Side-chain choices in a minibinder for GldH

How does a helical protein grip a surface where nonpolar side chains lie among charged ones? Burying the former is usually favourable, while burying the latter without a partner is costly. This site on GldH, a gliding motility-associated lipoprotein from Prevotella, mixes both across its strands and loops.

Target sequence: MLILMAAQLVLTGCSRQTVYSHYENIGTEGWERRDSVAYVVPVRKGGTFEEEVGIRSTRIYPYMNIALIVSQEAQPSGAHRQDTVYMNLTDEKGHGEGEGVSYRQLTAPVSRIQLQDGDTLRVSIRHYMHRENLPGIKDVGFSMTRADEG

Starting minibinder, 63 residues: SVEEEMKEEKEIFEELMEFARKQIAENEKIGSPAAKAEIARLRQQMELVRAIYEDQMRVLKAQ

A model of the two together, with the target as the first chain:
Amino acid sequence: MLILMAAQLVLTGCSRQTVYSHYENIGTEGWERRDSVAYVVPVRKGGTFEEEVGIRSTRIYPYMNIALIVSQEAQPSGAHRQDTVYMNLTDEKGHGEGEGVSYRQLTAPVSRIQLQDGDTLRVSIRHYMHRENLPGIKDVGFSMTRADEG
Amino acid sequence: SVEEEMKEEKEIFEELMEFARKQIAENEKIGSPAAKAEIARLRQQMELVRAIYEDQMRVLKAQ
């Protein structure tokens, strides 16, 4: 029991009160515009959260940028919002801060959201590129960090 | 076709712009310092969406 508590503290030591972080894989057949990536975030203790999206792209990704549409709904509180997020894949060739040799990873802020105790936040992300089937995205992530109250 | 893709891109652009305009109008009614900061952010969002749209249209027209 104490070891599990210590392990949890160590695992969160590189995040500033991150309460959720998950990357969902995109299939090698590409990311269809109609296919949203979904995340379900149970919120035990409410408050204000800062939210980020992330992508990991491969060398076959054909663009120097990506636009995402992020939709969110919280139940039972009923909070709802939609944000467009634009990312430059670093300088001009996507010199991202990739983990692993084959991928570039970049994150961008989405919003600050207020959630109530016991809310479940449902997040969906889809791309807004001029191409119906978008190649070269390995996965898409969503994360929430509790905002500094001080 | 290129024409169909251009129409779809315009529709998405208008949807995103309409969302931002509605949010600006709501914040204008509030008028607080936080609401004014949100309006500024939303205007930057609209500039970004327009730049993305114009670039996408340029690429589509070059095909």

Every structure and binding outcome here is computed, not measured. Each candidate is compared with the parent sequence, the best design so far. Mutations always refer to the binder, and target residues are marked as such.

1. Does L16→Y/Q44→R strengthen or weaken the complex? L16 is in helix 1 and Q44 in helix 2. The starting design has no reliable placement on GldH, so their partners are unknown. Prediction: Weakens it. The candidate gains an aromatic ring and a positive charge, but it cannot be placed reliably either.

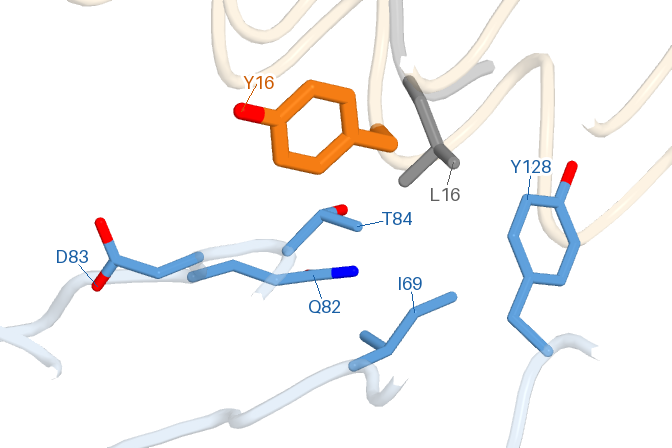
L16→Y with target I69, Q82, T84 and Y128, showing the old side chain in gray, the new in orange and target residues in blue. Each close-up shows one of several predicted models, with close polar atoms joined by dashes; the description keeps to bonds found in a majority of the models.

2. Is F13→I/E15→Q, at two helix 1 positions without known partners, a good or bad idea for binding? Prediction: Bad idea; binding drops. A ring and a negative charge disappear together, and the uncertain model cannot say which loss matters.

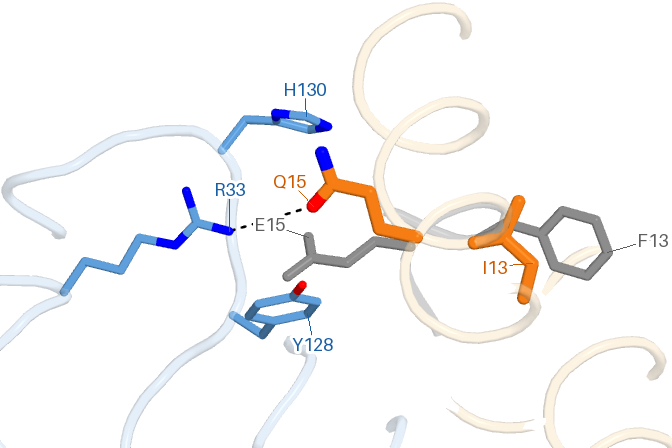
F13→I/E15→Q with target R33, Y128 and H130, the old binder overlaid on the new pose.

3. Is it true that E8→Y would leave binding unaffected? E8, in helix 1, has no established contacts. Prediction: Yes, essentially unaffected. Trading an acid for an aromatic ring does not settle the binder's position, and the parent sequence stays.

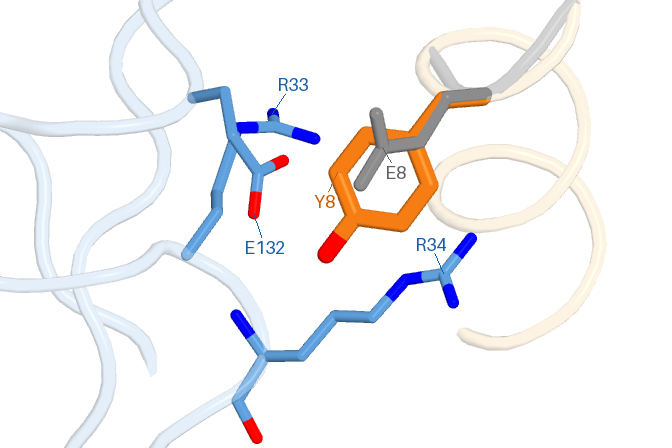
E8→Y with target R33, R34 and E132, the old binder overlaid on the new pose.

4. Were the binder to carry I12→M/L48→W, replacing an aliphatic residue of unknown contacts in each helix, how would it fare? Prediction: Likely worse than the parent sequence. Methionine is more flexible and tryptophan much bulkier, so either might disturb packing, though no dependable structure shows this.

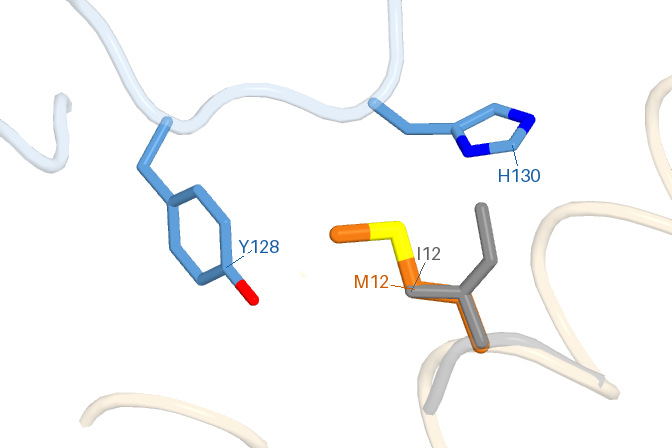
I12→M with target Y128 and H130, the old binder overlaid on the new pose.

5. Is the interaction likely to be reinforced by I52→L, in helix 2, where the partners are undetermined? Prediction: No, likely undermined. The placement stays unclear. Since leucine matches isoleucine in size but branches differently, shape may matter here.

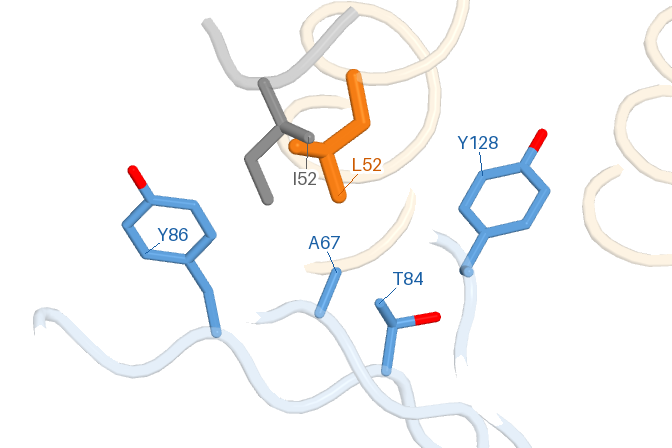
I52→L with target A67, T84, Y86 and Y128.

6. What verdict would you give F13→S/I52→V, which shrinks one side chain in each helix, neither with assigned contacts? Prediction: Unfavourable; binding goes down. Both mutations remove nonpolar surface, a plausible cost that the unsettled model cannot confirm.

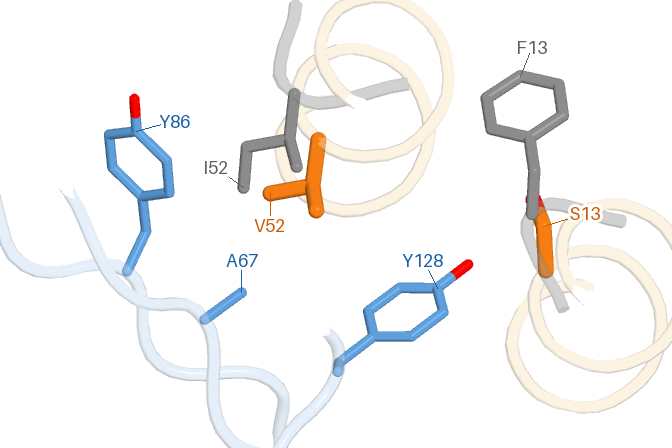
F13→S/I52→V with target A67, Y86 and Y128.

7. Does L16→F/I52→A strengthen or weaken the complex? It adds bulk to helix 1 and trims helix 2, at positions with unresolved partners. Prediction: Weakens it. No trustworthy contacts emerge. Alanine may lack the shape needed at 52, but phenylalanine could also be responsible.

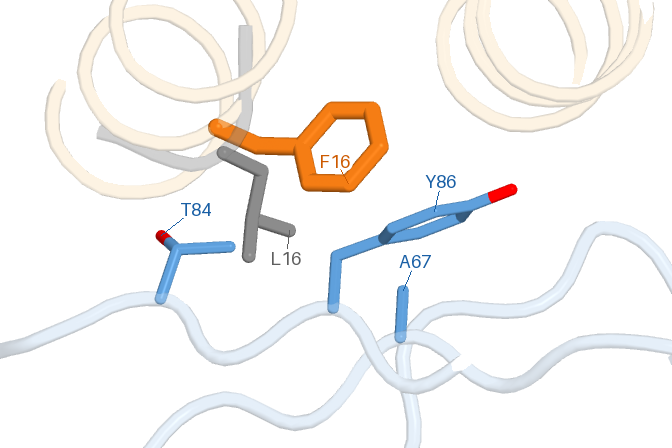
L16→F with target A67, T84 and Y86, the old binder overlaid on the new pose.

8. Is F19→I/L48→I a good or bad idea? Neither F19 in helix 1 nor L48 in helix 2 has a known partner. Prediction: Bad idea; binding drops. Docking remains uncertain. Isoleucine branches close to the backbone, and two more may suit these helices less well.

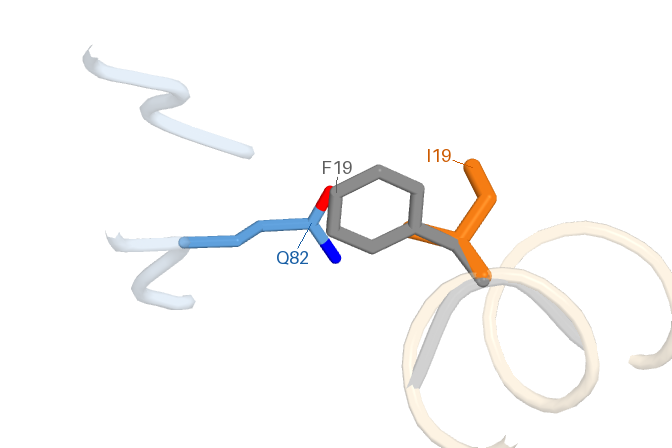
F19→I with target Q82, the old binder overlaid on the new pose.

9. Is it true that L48→W/V49→H, at helix 2 neighbours with undefined contacts, would leave binding unaffected? Prediction: No, binding would drop. Two rings, one of them polar, may be hard to fit where aliphatic side chains sat, although the complex is too uncertain to tell.

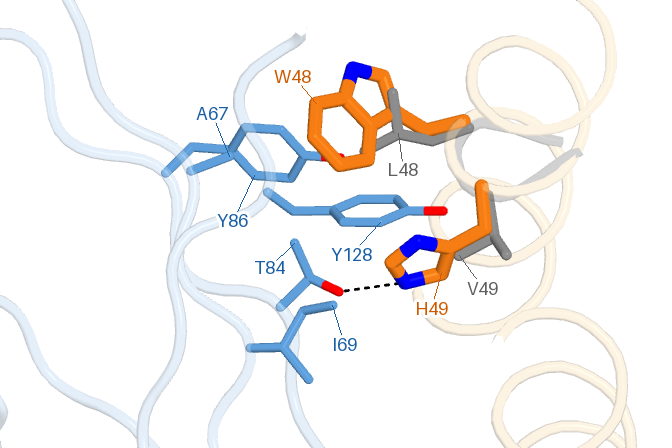
L48→W/V49→H with target A67, I69, T84, Y86 and Y128, the old binder overlaid on the new pose.

10. How would the binder fare with Q56→L, late in helix 2, where no contact is established? Prediction: Likely worse than the parent sequence. Leucine cannot make glutamine's side-chain hydrogen bonds. That is a possible explanation, with no firm placement to check it against.

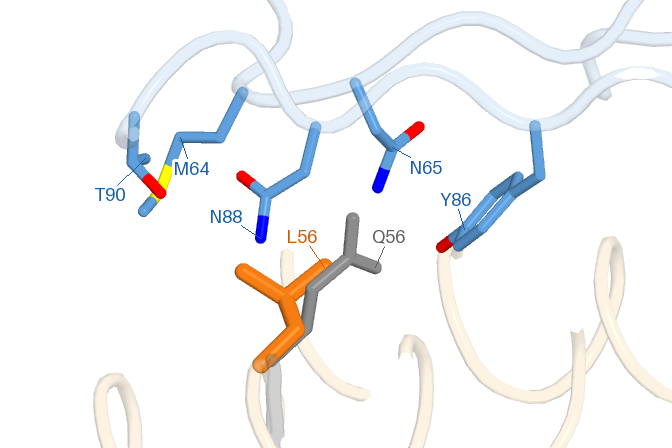
Q56→L with target M64, N65, Y86 and N88, the old binder overlaid on the new pose.

11. Is the interaction likely to be reinforced by F19→T, which replaces a helix 1 ring of unknown role with a small polar group? Prediction: No, likely left as is. The ring seems to contribute little while the binder lacks a settled position. The mutation is not kept.

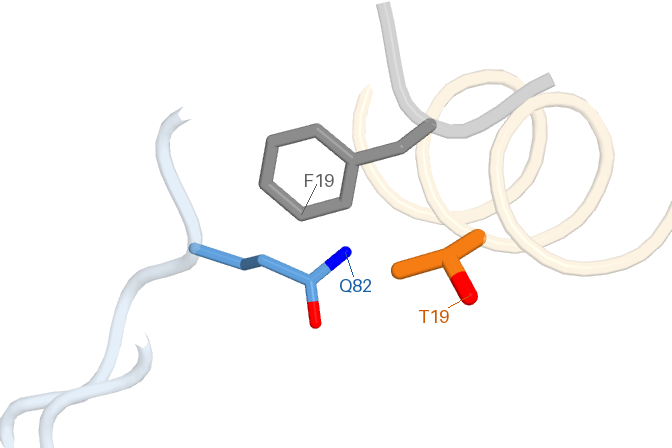
F19→T with target Q82.

12. What verdict would you give E9→Y/Q45→L, which replaces a polar residue in each helix, both without identified partners? Prediction: Unfavourable; binding goes down. The added hydrophobic surface yields no clear docking, so contacts cannot explain the result.

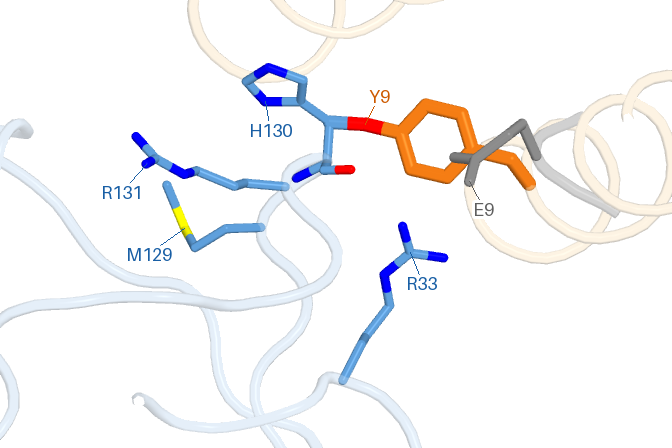
E9→Y with target R33, M129, H130 and R131, the old binder overlaid on the new pose.

13. Does E8→I/L16→S, at two helix 1 positions with unresolved contacts, strengthen or weaken the complex? Prediction: Weakens it. The placement is again doubtful. Leucine may be preferable to serine, tyrosine or phenylalanine at 16, but each of those comes with a second mutation.

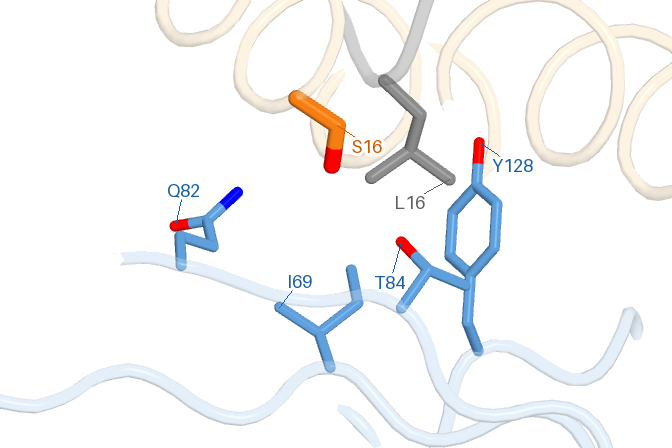
L16→S with target I69, Q82, T84 and Y128.

14. Is R41→Q, in helix 2 and without a known partner, a good or bad idea? Prediction: Bad idea; binding drops. Arginine's charge or reach probably contributes something, though neither model reliably shows what.

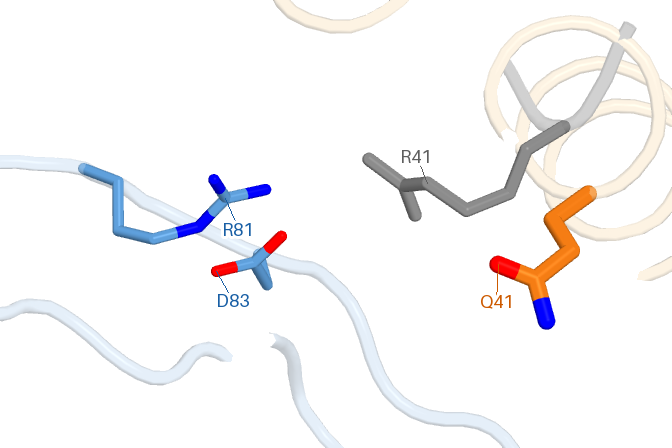
R41→Q with target R81 and D83.

15. Is it true that E5→D/F13→Y, at two helix 1 positions with undetermined contacts, would leave binding unaffected? Prediction: No, binding would rise greatly. This becomes the parent sequence, with a well-defined placement. Binder D5 forms a salt bridge with target R33, despite lying near the like charge of target E132, and binder Y13 only grazes target Y128. These modest contacts hardly explain so large a gain, and neither mutation can take sole credit.

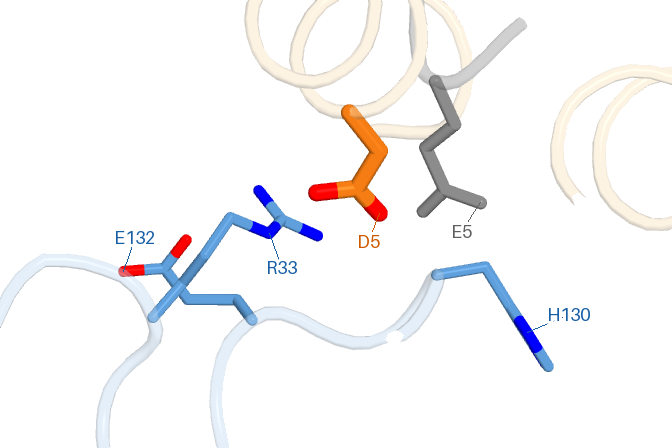
E5→D with target R33, H130 and E132.

16. Were the binder to carry E8→D, how would it fare? In helix 1, E8 now forms salt bridges with target R33 and R34 and lies near target E132. Prediction: Likely better than the parent sequence, which it replaces. The shorter D8 keeps the R33 bridge and remains near E132. It no longer pairs with target R34, and binder E11 loses its own bridge to R34. The contacts do not account for the improvement.

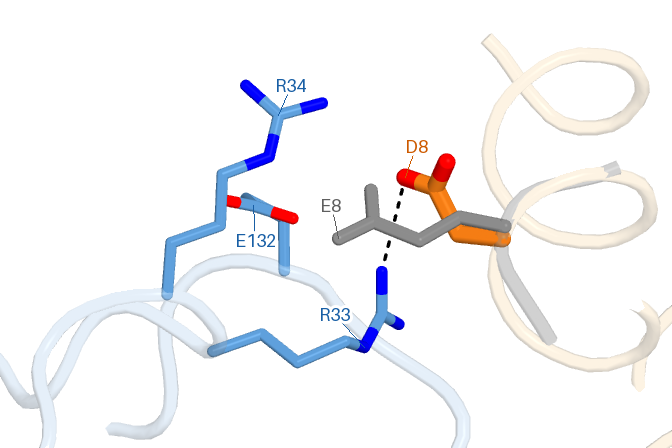
E8→D with target R33, R34 and E132.

17. Is the interaction likely to be reinforced by D5→E/E9→L? Both helix 1 acids form salt bridges with target R33, and E9 also rests against target Y128, with a backbone hydrogen bond to it. Prediction: Yes, likely reinforced, and both mutations are kept. L9 retains that bond and nestles against target R33, Y128 and H130, while the restored E5 just brushes target H130, R131 and E132. Elsewhere, binder Y53 gains contact with target Y128, binder E15 loses a salt bridge to target R126, and binder Q56 loses a hydrogen bond to the Y128 backbone. Nonpolar packing may outweigh the lost polar contacts, though neither mutation is tested alone.

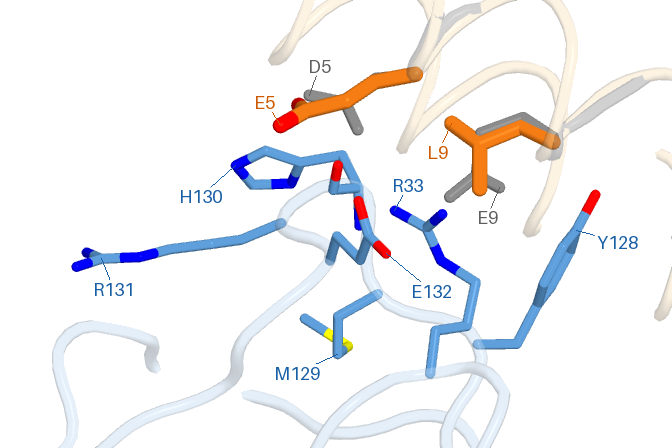
D5→E/E9→L with target R33, Y128, H130, R131 and E132.

Candidate 17 is the best overall. It carries E8→D/E9→L/F13→Y relative to the start and is predicted to bind far better, through a confidently modelled interface.

Final sequence: SVEEEMKDLKEIYEELMEFARKQIAENEKIGSPAAKAEIARLRQQMELVRAIYEDQMRVLKAQ

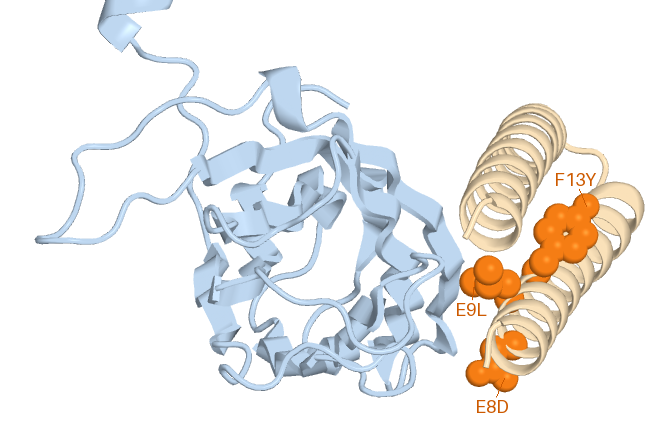
The final complex, with the target pale blue, the binder pale orange and side chains that differ from the start as orange spheres.

What does this target want? The predictions favour a nonpolar centre around target Y128, met by binder L9, I12, I52 and Y53. I52 also lies against target A67 and Y86. Binder L16 covers target I69, binder V49 meets target T84, and binder V59 and L60 contact target H130. Binder F19 lies along target H80 to Q82, although threonine does about as well in the starting design. Tyrosine at 13 accompanies the largest gain, but its own contribution is unresolved.

Around that centre, the models favour matched polar groups: a short acid at 8 for target R33, arginine at 41 for target D83, and glutamines at 23, 45 and 56 for hydrogen bonds to target H80, the T84 backbone and H130, respectively.

The predictions argue against I52→L, Q56→L and R41→Q, each unfavourable alone, and less directly against replacing L16 or L48, which change only in pairs. All these warnings come from the poorly placed starting design. Finally, avoid judging a binder by its salt bridges alone, since predicted binding here can improve as they are lost.